Substitutions in an antibody Fv against human survivin

The surface this Fv covered on survivin (human baculoviral IAP repeat-containing protein 5) was a patch of helix and loop, where hydrophobic side chains and exposed backbone lay beside glutamates and lysines. Every structure and effect described here was computed rather than measured.

Target: MGAPTLPPAWQPFLKDHRISTFKNWPFLEGCACTPERMAEAGFIHCPTENEPDLAQCFFCFKELEGWEPDDDPIEEHKKHSSGCAFLSVKKQFEELTLGEFLKLDRERAKNKIAKETNNKKKEFEETAKKVRRAIEQLAAMD

Starting Fv: VH: QVQLVQSGAEVKKPGASVKVSCKASGYTLSDFSLHWVRQAPGQGLEWMGYIKLFYGIIKYNEKFRGKATMTSDTSASTAYMELSSLRSDDTAVYYCARPSFDHDGLAYWGQGTTVTVSS VL: DIVMTQSPSTLSASVGDRVTITCKASQDISDYLAWYQQKPGKAPKLLISDASTLVSGVPSRFSGSGSGTEFTLTISSLQPDDFATYFCQQYLSSPYTFGQGTKLEIK

H: and L: mark the binder's heavy and light chains, and residues without a prefix are the target's. Numbering is sequential along each chain. Each mutant was made from the current lead, the best design at that point, and compared with it.

1. Against the current lead, H:Y50V/H:F101T lost heavily on predicted affinity. H:Y50 in CDR-H2 had hydrogen-bonded to E95, while H:F101 in CDR-H3 lay against L98 and G99. The mutant could not be placed reliably, but the small replacements probably lacked the reach of the rings.

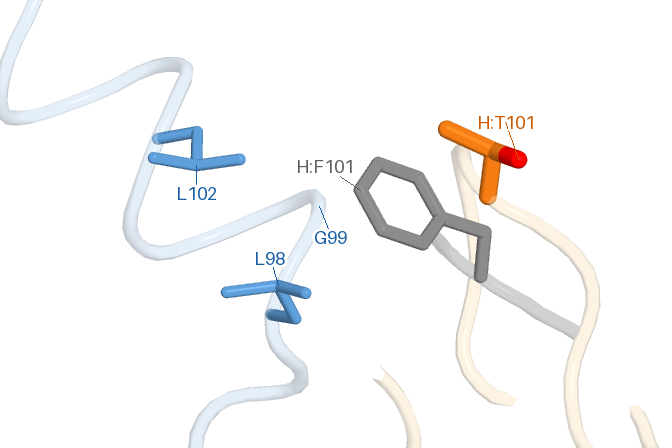
H:F101T near L98, G99 and L102, with the old side chain gray, the new one orange and target residues blue. In every panel, a dashed line is a polar contact in that particular model; a bond that most other predictions lack is treated as absent in the text.

2. Following H:Y55F/L:L92Y, predicted binding was reduced. H:Y55 in CDR-H2 had touched F93 and E94 and hydrogen-bonded to the L96 backbone, and L:L92 in CDR-L3 had rested on K90. Without a trustworthy structure, the missing hydroxyl and the added bulk could not be told apart as causes.

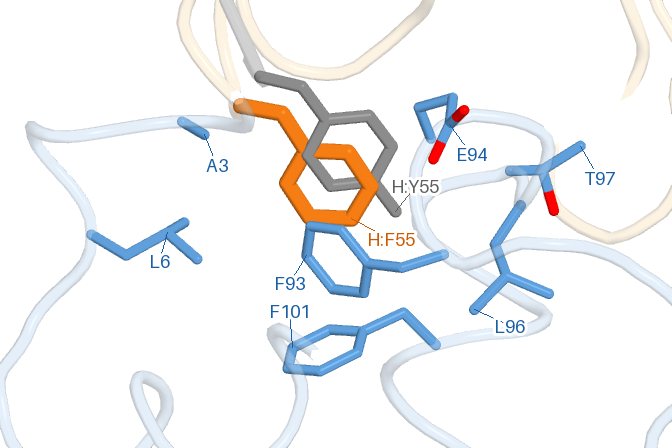
H:Y55F with target F93, E94 and L96.

3. Bearing H:H103N/L:Y32F, the binder was predicted to bind about as strongly, and the lead stayed. Either residue at H:103 only grazed T97 and E100. L:F32 in CDR-L1 still leaned on K91, suggesting that the ring sufficed there.

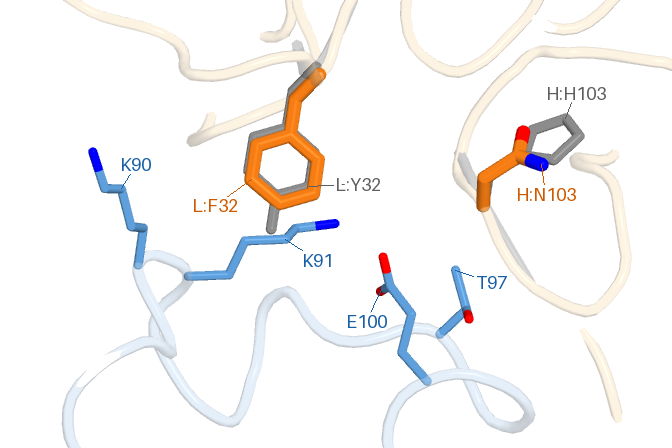
L:Y32F and H:H103N with K90, K91, T97 and E100.

4. The H:D102N/L:Y96N mutant fell far behind on predicted affinity, with no dependable pose. L:Y96 had both pressed against E95 and hydrogen-bonded to it, whereas H:D102 hardly met the target. Shortening the tyrosine was a plausible cause, although neither substitution was tested alone.

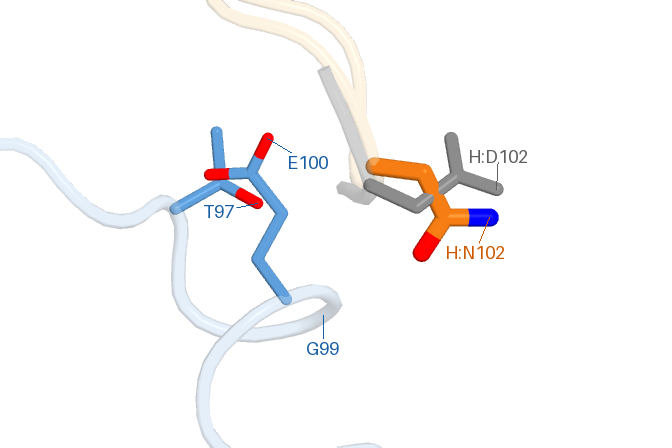
H:D102N beside T97, G99 and E100.

5. After H:D31E, modelled binding was essentially unaltered, so the lead was retained. The longer CDR-H1 acid kept its contact with L98. Salt bridges appeared from H:K59 to E94 and from L:D28 to K90, without evident benefit.

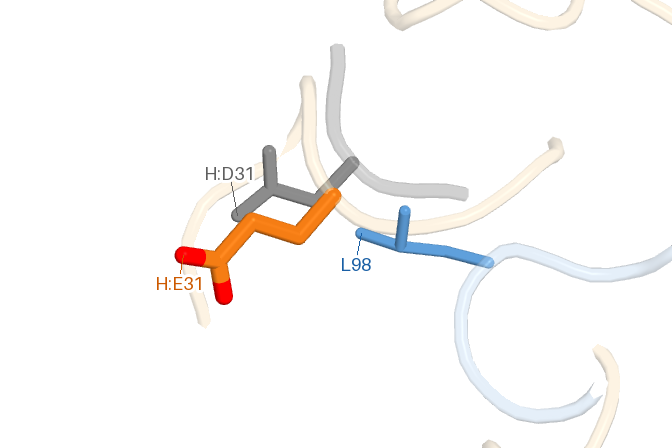
H:D31E next to L98.

6. With H:Y55L/H:H103D, the binder was expected to bind less strongly, and its placement was uncertain. Leucine may have fitted F93 and E94 less well than a ring, or the new aspartate may have been repelled by nearby E100.

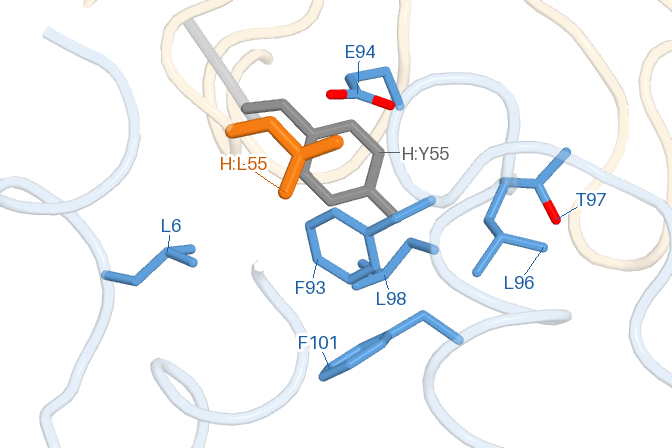
H:Y55L among L6, F93, E94 and L96.

7. Against the current lead, H:F101N/H:D102N lost badly on computed affinity. No reliable complex emerged. As in mutant 1, a small polar residue replaced the ring covering L98 and G99, hinting at a need for hydrophobic cover, though both mutants carried a second substitution.

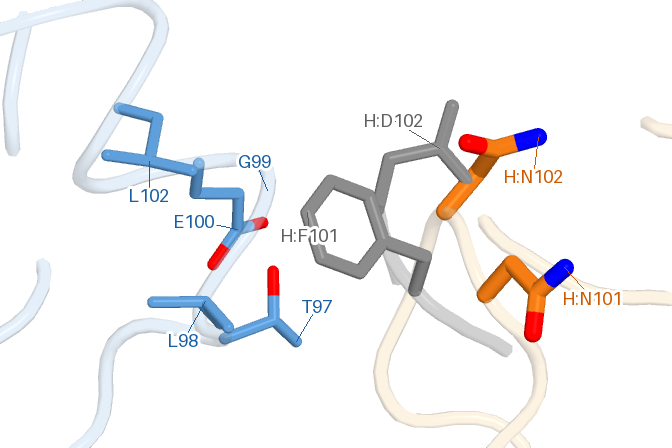
H:F101N/H:D102N facing T97, L98, G99 and E100.

8. Following H:Y55K/L:L92W, predicted binding dropped sharply and the pose became doubtful. A charged side chain replaced the ring beside hydrophobic F93, and a bulky indole replaced the leucine against K90. Either could have disrupted the fit.

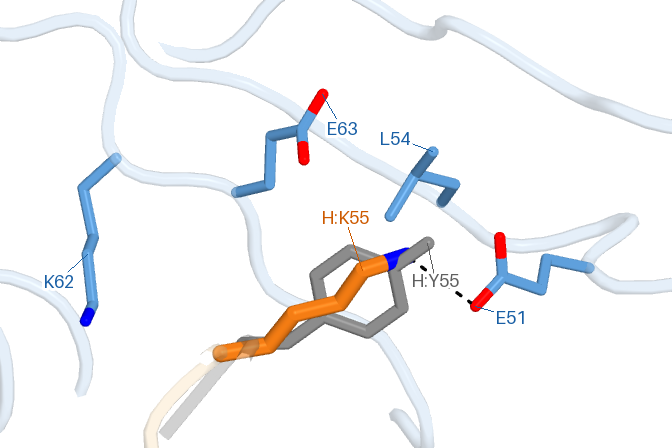
H:Y55K with E51, L54, K62 and E63, the previous binder superposed on the mutant's pose.

9. Carrying H:D31V/L:S94K, the binder was predicted to bind far more weakly. H:D31 had touched L98, and L:S94 had hydrogen-bonded to E95. Lysine might seem a good partner for that glutamate, but H:K59 already paired with it and room may have been short. The model was too uncertain to check this.

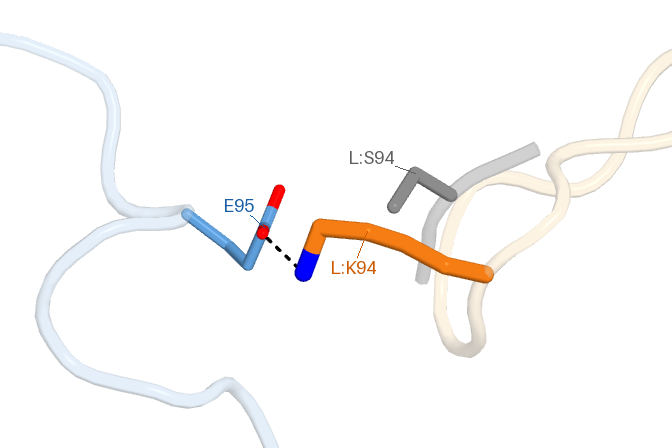
L:S94K beside E95.

10. The H:D31E/H:F54Y mutant won on predicted affinity and became the current lead. H:F54 had lain against W10 and L98, whereas the tyrosine lay against T97 and L98 and hydrogen-bonded to the L96 backbone. Neighbouring H:Y55 gave up its own bond to L96 and reached P4, T5 and L6, while L:Y91 lost its bond to K91. Since H:D31E alone had tied, the new hydroxyl at H:54 probably supplied the gain.

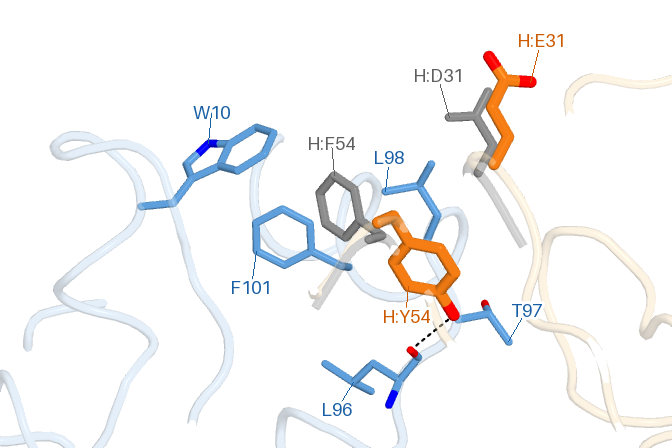
H:F54Y and H:D31E with W10, L96, T97 and L98.

11. Following H:K52L/L:Y32F, computed binding was greatly reduced, leaving no credible pose. H:K52 in CDR-H2 had donated hydrogen bonds to the backbone of E94, E95 and L96, which a leucine side chain cannot do. L:Y32F had been tolerated in mutant 3, so suspicion fell on losing the lysine.

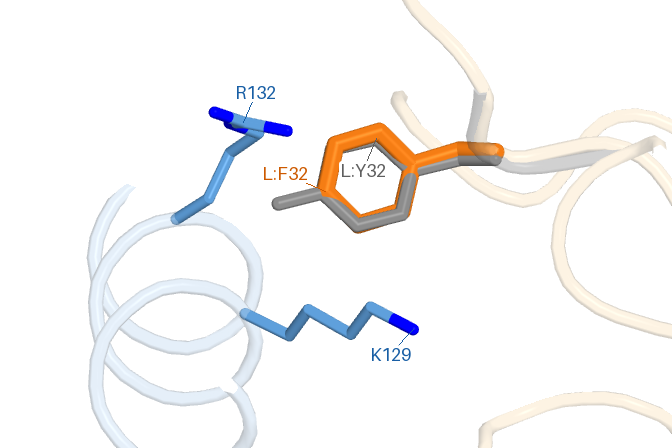
L:Y32F with K129 and R132, the previous binder superposed on the mutant's pose.

12. Bearing H:Y54V/H:F101S, the binder was expected to bind much less strongly. Both rings flanking L98 were gone, along with the hydroxyl able to reach L96. That presumably left the patch poorly covered, though the new arrangement was unresolved.

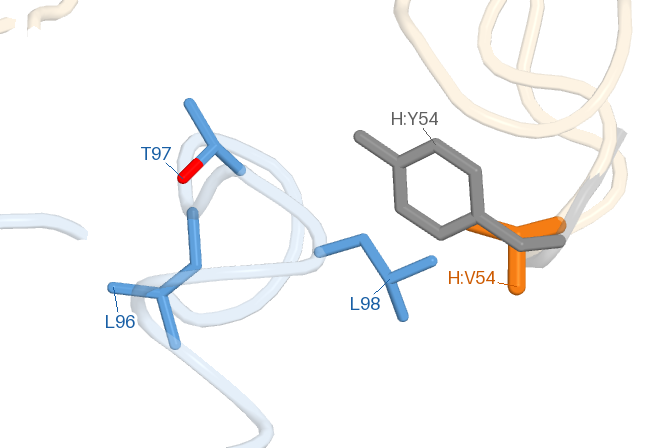
H:Y54V near L96, T97 and L98.

13. Against the current lead, H:D102H/H:H103L lost by a wide margin on predicted affinity and had no convincing placement. The original residues only brushed the target around T97 and E100, so contacts did not explain this. CDR-H3 may have depended on them for its shape.

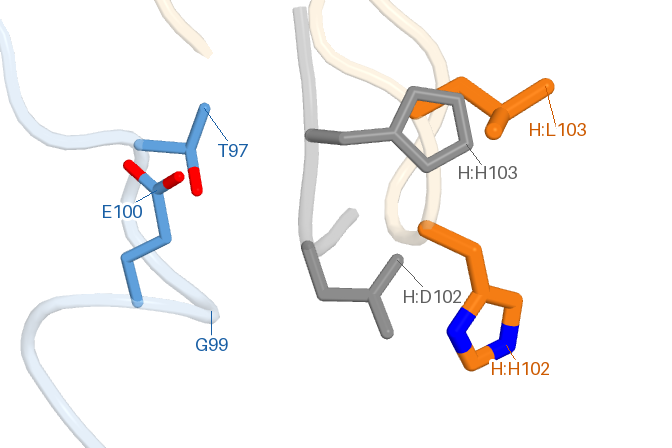
H:D102H/H:H103L beside T97, G99 and E100.

14. After L:Y32F alone, predicted binding was about the same, and the lead kept its tyrosine. The ring still met K91, which supported blaming H:K52L in mutant 11. H:Y55 let go of P4, T5 and L6, while H:F101 reached L102 and L:Y91 regained its bond to K91.

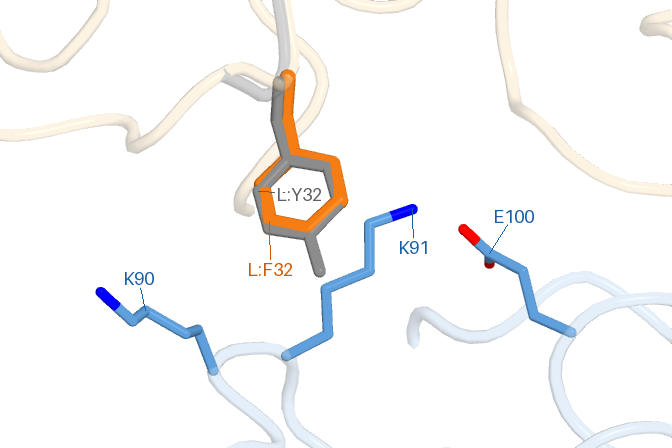
L:Y32F with K90, K91 and E100.

15. With H:Y54W/H:D102L, the binder was modelled as binding less strongly. Tryptophan still covered T97 and L98 but lacked the L96 hydrogen bond, and H:L102 settled on G99. H:Y55 traded P4, T5 and L6 for a bond to the F93 backbone. The result fitted a useful hydroxyl at H:54, although losing the aspartate could also have mattered.

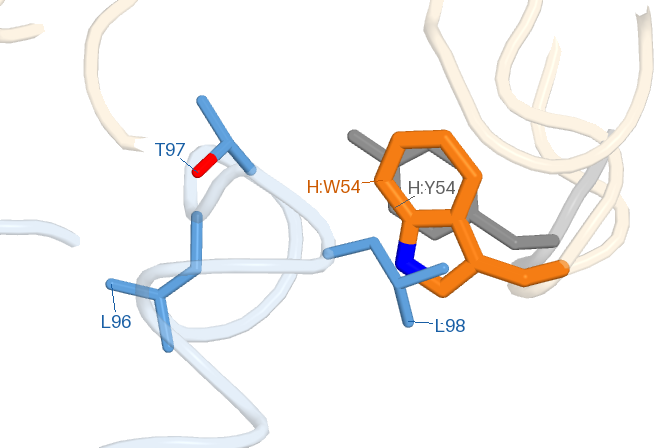
H:Y54W against L96, T97 and L98.

16. The H:Y55F/L:D31E mutant won on computed affinity, and both substitutions were carried forward. H:F55 kept T5, L6, F93 and E94, left P4 and gained the target's F101, while L:E31 made no lasting contact. With H:Y54 now bonding to L96, a plain ring may have suited this hydrophobic spot. However, the partner substitution also differed from mutant 2, and H:Y55F was never isolated.

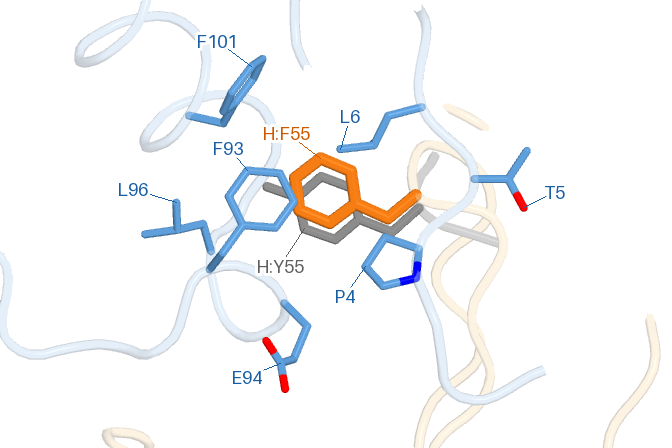
H:Y55F among the target's T5, L6, F93, E94 and F101.

17. Following L:L92E, predicted binding was strongly reduced. Leucine had rested against K90 and K91, but glutamate scarcely reached them despite its opposite charge. The lysines' hydrocarbon stems apparently favored a nonpolar partner, and a new hydrogen bond from L:S30 to K90 did not compensate.

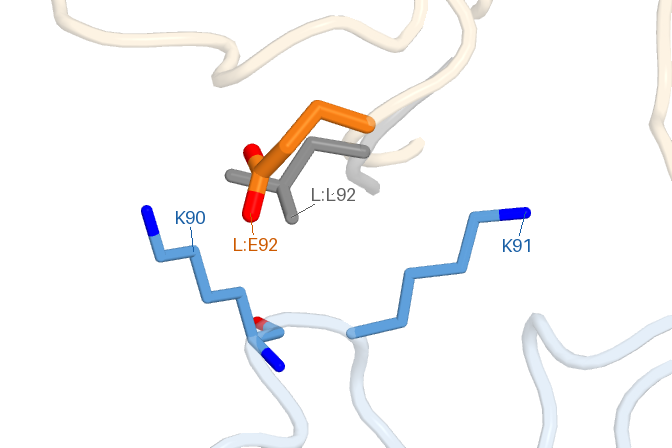
L:L92E beside K90 and K91.

18. Bearing H:K52W/H:D102R, the binder was predicted to bind far less strongly and could not be positioned with confidence. Tryptophan removed the amine that had bonded to the E94 and L96 backbone, echoing mutant 11. The charge reversal in CDR-H3 may have added to the cost.

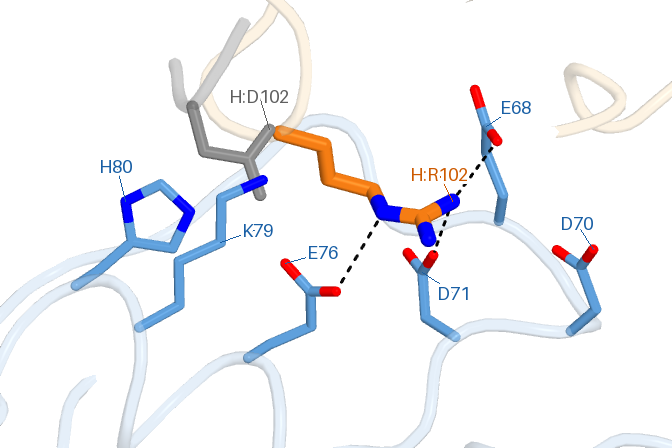
H:D102R with E68, D70, D71 and E76, the previous binder superposed on the mutant's pose.

19. Against the current lead, H:P99A won slightly on predicted affinity and was kept. Neither residue at this CDR-H3 position held a steady contact with the target, and H:F55 lost its contact with E94. The contacts did not explain the gain, though removing proline may have relaxed the loop.

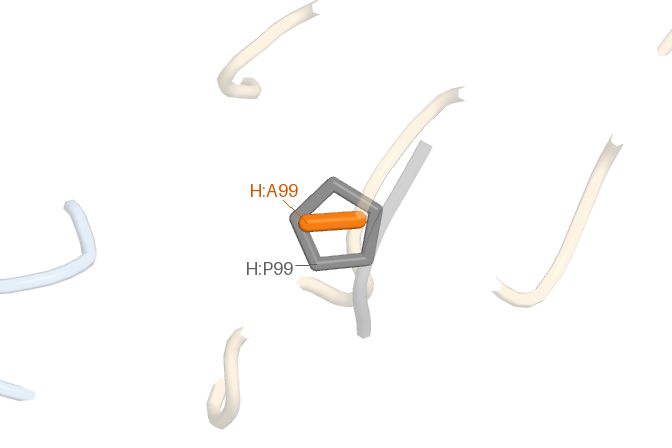
H:P99A, with no target residue near enough to draw.

The best design overall was H:D31E/H:F54Y/H:Y55F/H:P99A/L:D31E. Its interface was modelled confidently, and its predicted binding was far better than that of the starting Fv.

Final Fv: VH: QVQLVQSGAEVKKPGASVKVSCKASGYTLSEFSLHWVRQAPGQGLEWMGYIKLYFGIIKYNEKFRGKATMTSDTSASTAYMELSSLRSDDTAVYYCARASFDHDGLAYWGQGTTVTVSS VL: DIVMTQSPSTLSASVGDRVTITCKASQDISEYLAWYQQKPGKAPKLLISDASTLVSGVPSRFSGSGSGTEFTLTISSLQPDDFATYFCQQYLSSPYTFGQGTKLEIK

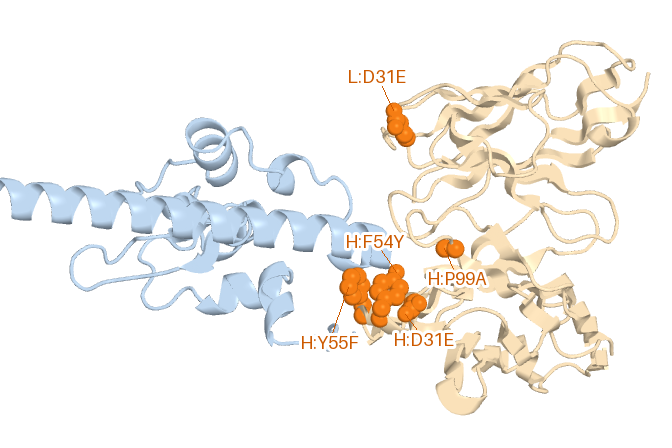
The final complex, with survivin pale blue, the Fv pale orange and side chains that differ from the start as orange spheres.

The predictions favored a binder that satisfied the exposed backbone from E94 to L96 and covered the hydrophobic surface beside it. That meant lysine at H:52 and tyrosine at H:54 as hydrogen-bond donors, together with phenylalanine at H:55 against L6, W10, F93 and the target's F101, and another at H:101 over L98 and G99. E95 was held by the polar side chains of H:Y50, H:K59, L:S94 and L:Y96. K90 and K91 suited leucine at L:92, and K91 also took a salt bridge from H:D104 and either tyrosine or phenylalanine at L:32.

The clearest things to avoid were replacing H:K52 and putting an acid at L:92. On the weaker evidence of paired substitutions, the predictions also disfavored swapping interface rings for non-aromatic residues, disturbing the partners of E95, and changing H:D102, however little it touched the target.